A minibinder against a YopX protein domain from Clostridium botulinum

The covered surface of the target, a YopX domain-containing protein from Clostridium botulinum, comprised its N-terminal segment, several strands with adjoining loops, and a short helix. A 91-residue minibinder met it mainly with its first helix and second strand. Nothing was tested at the bench: all structures and effects on binding were model predictions.

Target sequence: MRKIKFRAWDKIDEKIREVTLIDFEYKKVKLLNDYTDESYLRNFEEVILLEYTGLKDVNNKEFYEGDILHIEIKDKKIKNKIIASSNEVVEHKGYKFGVVWGGHRDFIGLDGFYNTTFKVIGNVYEDSKLLQEG

Starting binder: DIDKLEDEISELILEIYRVSIDKDLSPEEREKEIERLFRKLKKVAKELFAELEKEGIKNPNIIVEGEDPEDIKSSGSSSSKPTYTVKLYRN

Co-folded model of the target and the binder:
């Protein structure tokens, strides 16, 4: 069972925040600042909503659309041997979450990876240079 | 089945959000489409909650709220029953 939840890129504060309420009448989102433990409001135009994938990384961290994953595919036979790795952005296409992967740059759903670890290393709004290192 | 209902709810939330900021629609068209989509969202959420109850899950992390019996009186919004809101709980 998947929890329904969102984060938002706050364009004003330039921070990723948890969304606790979406008000479609007044077109506002309520965002939570984890450091101050206080909530505040933003207009819809001031944010980008980012959907939860329903998945957790190797450190049990939930990850969202727009997150950058360090992806490592492991050898089935040789313990801890990495046979492929890359940094990729989580994208939402065709009602699936996935990444553009491999030399052909095909979109691969996250549910199509086996013997693989995901690790959240950043997000595309703050850390886009991490994609060039992969 | 639960996963499909959850996917549909997430898609509806995003669709309502996109309509809400769509500058190509007139304000009247935007409000009418938001109302239509939110009614659908409430229906799908009711279906999800019924399925969760069958599985013994009583505290979903989402609450979908709207004025039900008197759409004409939606201007009388109180803090206890806000119009067209989605609340998302951490736990």
């Amino acid at each position: 069972m998947r929890k329904i939840k969102f984060r938002a890129w706050d364009k004003i504060d330039e921070k990723i925040r948890e969304v606790t309420l979406i008000d479609f009448e007044y077109k506002k989102v309520k965002l939570l600042n984890d450091y101050t433990d206080e909530s505040y409001l933003r207009n819809f135009e001031e944010v980008i909503l980012l959907e939860y994938t329903g998945l957790k990384d190797v450190n049990n961290k939930e990850f969202y659309e727009g997150d950058i994953l360090h992806i490592e595919i492991k050898d089935k036979k040789i313990k801890n041997k990495i046979i492929a790795s890359s940094n990729e952005v989580v994208e939402h296409k065709g009602y699936k979450f996935g990444v553009v992967w491999g030399g052909h740059r095909d979109f691969i759903g996250l549910d199509g990876f086996y013997n693989t670890t995901f690790k959240v290393i950043g997000n595309v709004y703050e850390d886009s240079k991490l994609l060039q290192e992969g | 089945d639960i996963d499909k209902l959850e996917d549909e709810i997430s898609e509806l939330i995003l669709e309502i959000y996109r309509v809400s900021i769509d500058k190509d629609l007139s304000p009247e068209e935007r409000e009418k489409e938001i109302e239509r989509l939110f009614r659908k969202l409430k229906k799908v959420a009711k279906e999800l909650f019924a399925e969760l109850e069958k599985e013994g899950i009583k505290n979903p992390n989402i609450i979908v709220e709207g004025e039900d019996p008197e759409d004409i009186k939606s201007s009388g919004s109180s803090s206890s029953k806000p119009t067209y809101t989605v609340k998302l709980y951490r736990n």

Each mutant was made from, and compared with, the best design so far, called the incumbent. Edited residues always belong to the binder.

(1) The model suggested that Leu14Phe/Arg90His did not affect recognition of the target. In the first helix, Phe14 kept leucine's contact with target Phe6 and added Leu49, Glu51 and His92. In the terminal loop, His90 hydrogen-bonded to target Glu18 but lacked arginine's salt bridges to Glu18 and Asp34. Gain and loss may have cancelled, and the starting design remained the incumbent.

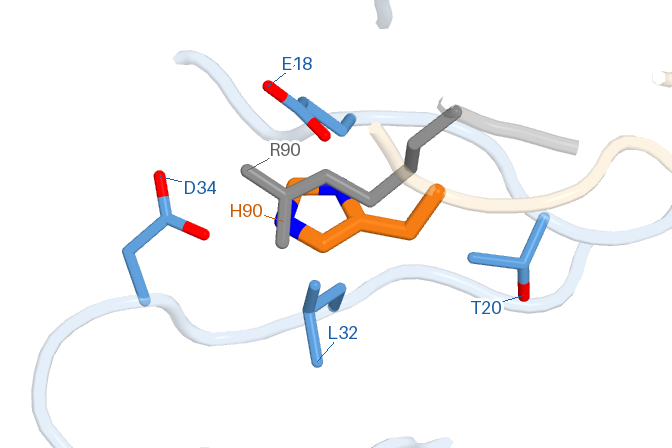
Arg90His near target Glu18, Leu32 and Asp34, with the old side chain gray, the new one orange and target residues blue. In every panel, a dashed line is a polar contact in that particular model; only those that persist from model to model count as bonds in the text.

(2) With Glu6Gln/Tyr17Phe in place, the binder was predicted to bind better, and this mutant became the incumbent. Both sites lay in the first helix. Gln6 reproduced glutamate's contacts with target Arg2 and Ile4. Phe17 gave up tyrosine's hydrogen bonds to the backbone of target Phe44 and Val47, resting instead against those residues and Leu49. This greasy patch may have suited a ring with no hydroxyl to desolvate.

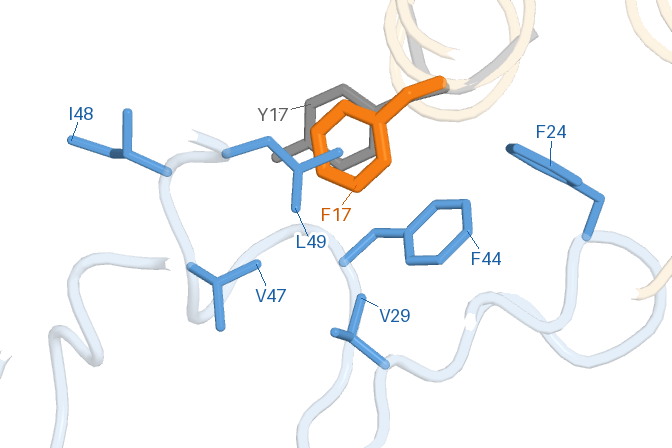
Tyr17Phe among target Phe44, Val47 and Leu49.

(3) Once Leu14Arg/Ile21Met was made, the binder was expected to grip the target more tightly, and both edits were kept. Leu14 had lain against target Phe6 and Leu49; Arg14 formed salt bridges with Glu51 and Glu65 and a hydrogen bond to His92. Further along the helix, Met21 touched target Phe44 as isoleucine had. Charge pairing was the likelier source of the gain, though neither edit was tested alone.

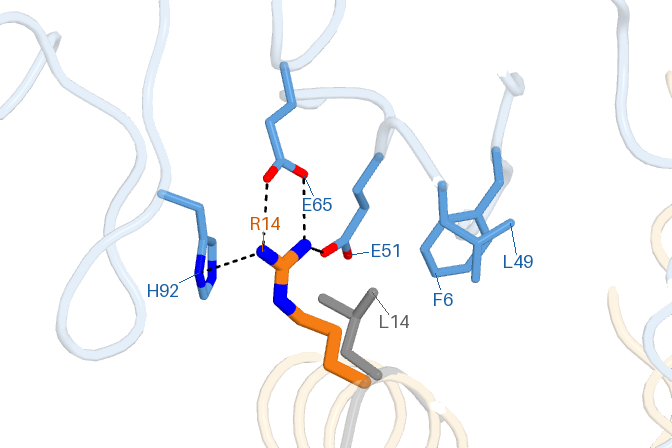
Leu14Arg beside target Glu51, Glu65 and His92.

(4) The Ile9Phe/Phe17Arg change hurt predicted binding severely and was discarded. The binder shifted on the target, and position 9, in the first helix, traded target Ile4 for Phe6 and Phe24. Arg17 abandoned the hydrophobic contacts with target Phe24, Phe44 and Leu49 for a salt bridge to Glu65 and a hydrogen bond to the Leu49 backbone. These polar links apparently could not replace the ring, although the bulkier Phe9 may also have displaced the helix.

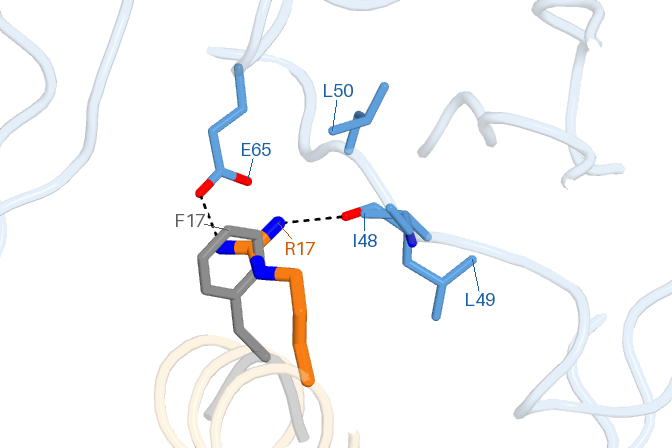
Phe17Arg near target Leu49 and Glu65, with the old binder laid onto the new pose.

(5) Per the model, binding moved downward after Glu31Tyr/Pro82Lys, and the incumbent stayed. Glu31, in the second helix, had formed a salt bridge with target Lys27, whereas tyrosine only grazed Glu25. Binder Arg30 now lay near Lys27, setting like charges together. Loop position 82 merely brushed target Glu25 before and after, so the broken charge pair was the more plausible cause.

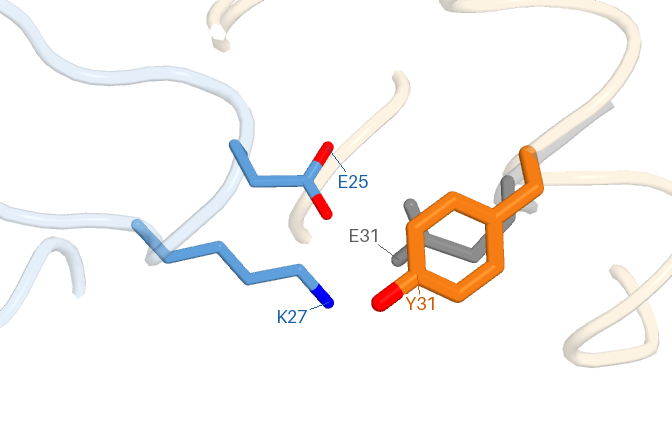
Glu31Tyr near target Glu25 and Lys27.

(6) Set against the incumbent, the Phe17Lys/Phe38Leu mutant was computed to bind far worse and was dropped. Lys17 hydrogen-bonded to the backbone of target Phe44 and Val47, as the original tyrosine had, but probably paid heavily for bringing a charge into hydrophobic surroundings. In the second helix, Leu38 still touched target Phe24, though its smaller side chain may have added to the loss.

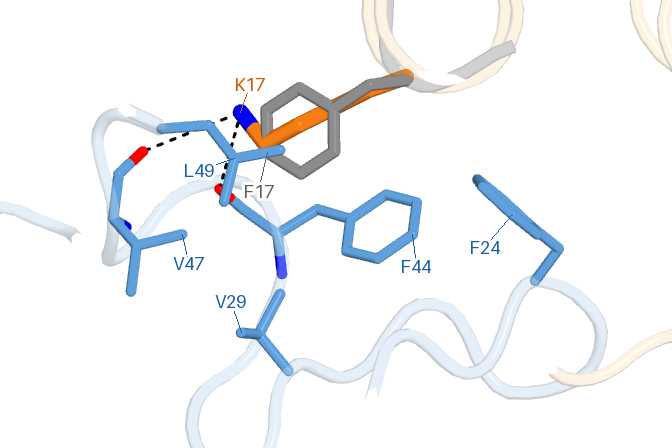
Phe17Lys among target Phe44, Val47 and Leu49.

(7) The model suggested that Arg14Tyr/Arg90Tyr greatly hindered recognition, and neither edit was kept. Tyr14 hydrogen-bonded to target Glu65 but could not form arginine's salt bridges. Tyr90 left target Glu18 and Asp34 for Lys5, Val19 and the Phe6 backbone. Removing positive charge from both acidic sites was probably costly, in shares that could not be separated.

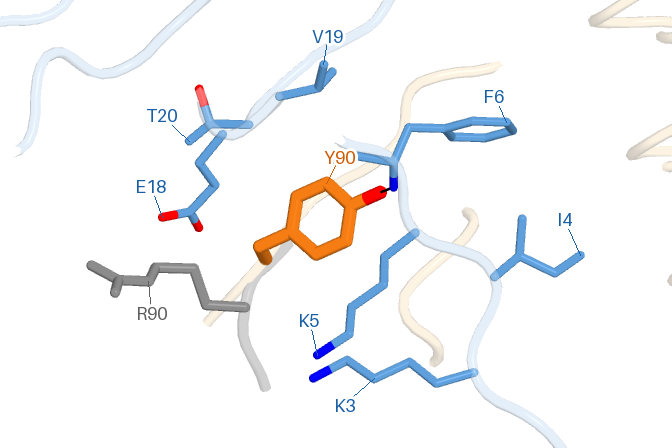
Arg90Tyr near target Lys5, Phe6, Glu18 and Val19, with the old binder laid onto the new pose.

(8) With Ser10Ala/Glu11His in place, the binder was expected to bind about the same, so the incumbent stood. In the first helix, Ala10 lost serine's hydrogen bonds to target Arg2 and Glu51. His11 stayed against target Tyr95 but lost the bond to His92. Either these bonds were worth little, or a new one from binder Glu8 to target Tyr95 compensated.

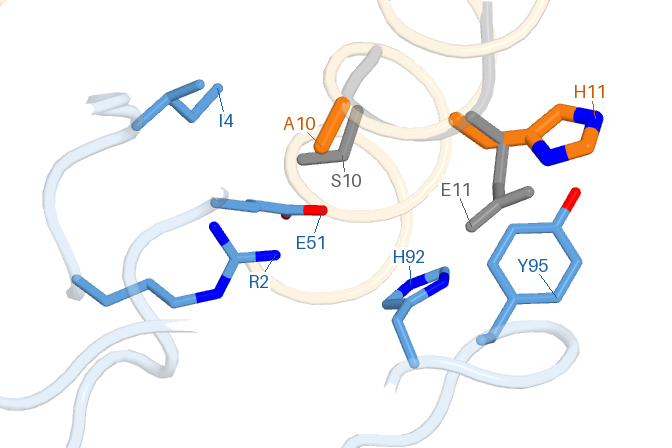
Ser10Ala/Glu11His near target Arg2, Glu51, His92 and Tyr95.

(9) Once Ile16Leu/Tyr89Leu was made, the predicted grip tightened, and this mutant became the incumbent. Leu16 lay against target Phe24 just as isoleucine had, while binder Phe17 lost touch with that residue. Loop position 89 had no lasting target contact in either form. The contacts did not explain the gain, though leucine's greater preference for helices may have helped at position 16.

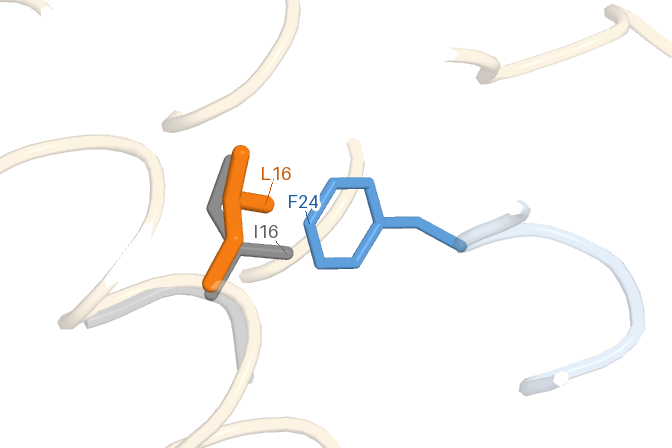
Ile16Leu beside target Phe24.

(10) The Gln6Met/Val86Ala change hurt predicted binding and was rejected. Met6 touched target Lys3 and Ile4 but lost glutamine's hydrogen bond to the Arg2 backbone. Ala86 preserved the second strand's backbone pairing with target Ile22, yet alanine favors strands less than valine does. Either edit could have been responsible.

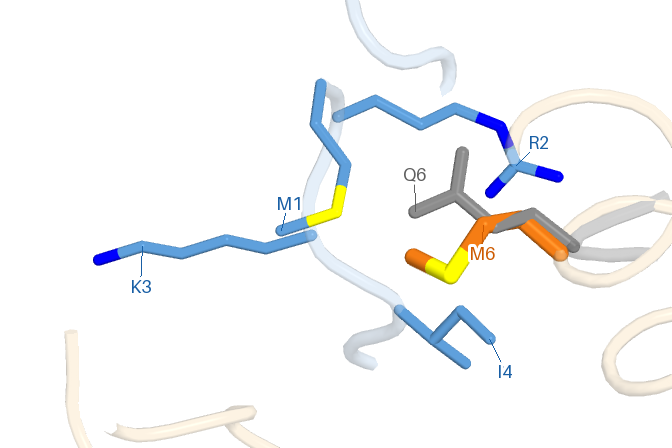
Gln6Met near target Arg2, Lys3 and Ile4.

(11) Per the model, binding moved downward after Arg14His/Leu88Tyr, leaving the incumbent in place. His14 hydrogen-bonded to target Glu51, but the salt bridges to Glu51 and Glu65 were gone. On the second strand, Tyr88 kept leucine's contacts with target Phe6, Val19 and Thr20 and added Ile4, Lys5 and Ile22. The wider contact either failed to offset the lost charge or itself crowded the site.

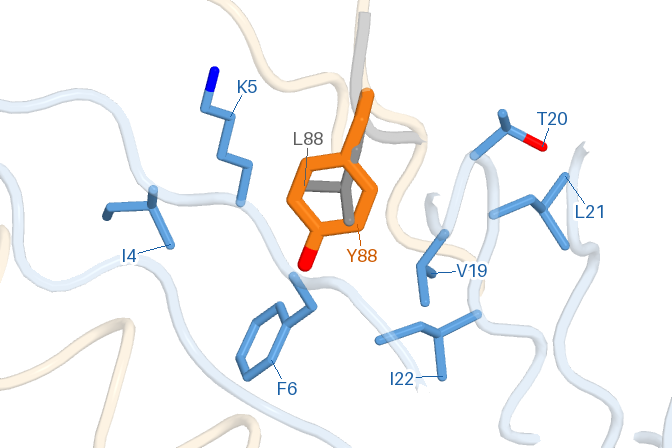
Leu88Tyr among target Ile4, Phe6, Val19, Thr20 and Ile22.

(12) The Gln6Glu/Glu11Arg mutant was indistinguishable from the incumbent in computed binding and was not adopted. Glu6 retained the hydrogen bond to the backbone of target Arg2, while Arg11 touched Tyr95 without bonding to His92. Barring compensation, this return to glutamate suggested that Tyr17Phe had supplied the gain in mutant 2.

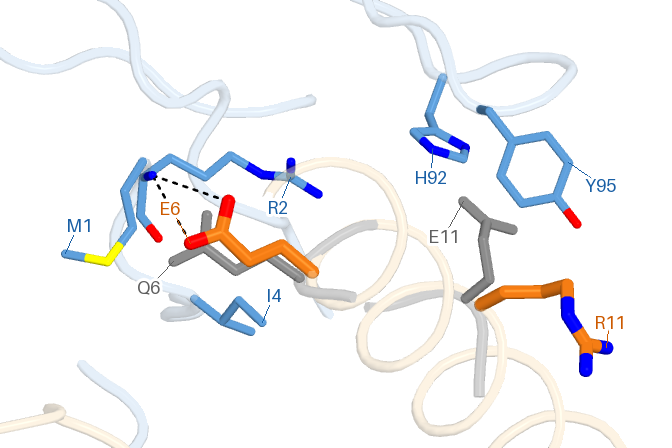
Gln6Glu/Glu11Arg near target Arg2, Ile4, His92 and Tyr95.

(13) The model suggested that Glu11Ala/Pro82Leu did not affect recognition, and the incumbent was retained. Ala11 lost contact with target His92 and Tyr95, and Leu82 only skimmed Glu25, as proline had. Position 11 thus appeared to contribute little.

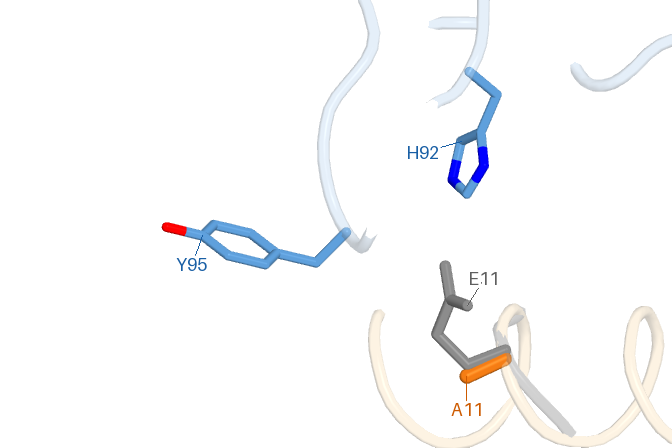
Glu11Ala near target His92 and Tyr95.

(14) With Glu15Gln/Leu52Met in place, predicted binding was about the same, and neither edit was carried forward. Position 15, in the first helix, made no persistent target contact either way. In the second helix, Met52 replaced leucine against target Met1, a like-for-like hydrophobic exchange.

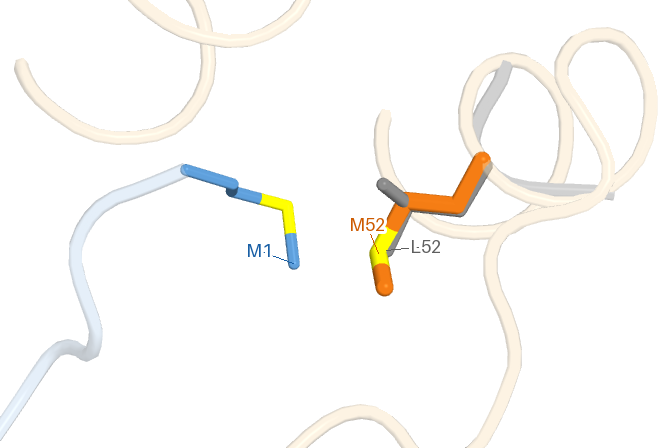
Leu52Met beside target Met1.

(15) Once Glu11Arg/Val86Thr was made, the binder was expected to grip more loosely, and the incumbent stayed. Arg11 again lacked the bond to target His92. Thr86 still paired with target Ile22, but binder Asn91 lost its backbone bond to target Lys3, and binder Arg14 its bond to His92. Since Arg11 had been tolerated in mutant 12, suspicion fell on Thr86. Threonine suits strands, so valine's nonpolar bulk may have been what mattered here and in mutant 10.

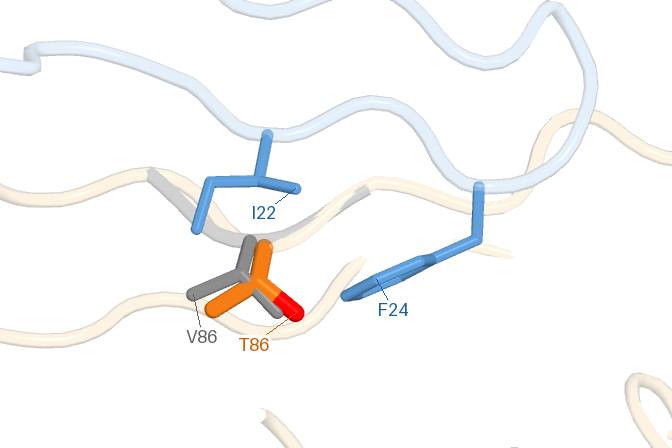
Val86Thr near target Ile22 and Phe24.

(16) The Ser20Asp/Lys81Arg change hurt predicted binding and was not kept. In the first helix, Asp20 added a salt bridge to target Lys27, and in the loop, Arg81 turned lysine's contact with target Glu25 into another. The new contacts did not account for the decline, although Asp20, like serine, lay against target Phe44, where a charge may have been unwelcome.

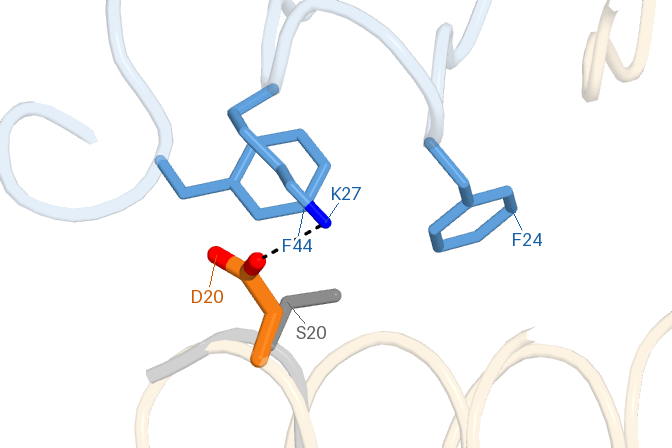
Ser20Asp near target Lys27 and Phe44.

The best design was mutant 9, carrying Glu6Gln/Leu14Arg/Ile16Leu/Tyr17Phe/Ile21Met/Tyr89Leu. It was predicted to bind far better than the starting design, through a confidently modelled interface.

Final binder: DIDKLQDEISELIRELFRVSMDKDLSPEEREKEIERLFRKLKKVAKELFAELEKEGIKNPNIIVEGEDPEDIKSSGSSSSKPTYTVKLLRN

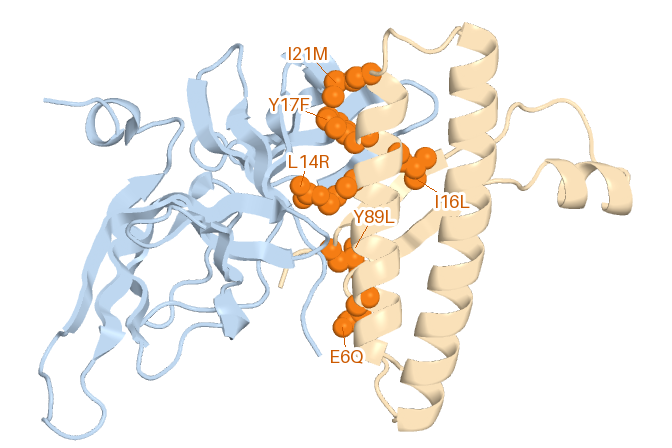
The final complex, with the target pale blue, the binder pale orange and the side chains that differ from the start as orange spheres.

Because edits came in pairs, preferences at single positions remained inferences. The predictions favored a binder with phenylalanine at 17 against target Phe44, Val47 and Leu49, flanked by nonpolar Leu16 and Met21, and arginine at 14 facing target Glu51 and Glu65. They also favored a strand paired with target Thr20, Ile22 and Phe24, with valine retained at binder position 86 and leucine at 88. Glutamine or glutamate at 6 suited the target's Arg2 backbone, and glutamate at 31 suited its Lys27. Binder Arg90 paired with target Glu18 but seemed less essential, and positions 11, 15 and 52 tolerated the substitutions tried. The predictions argued against positive charge at 17, aspartate at 20, loss of the charge at 14 or 31, and smaller or polar residues at 86. Added contacts, even salt bridges, did not by themselves improve predicted binding.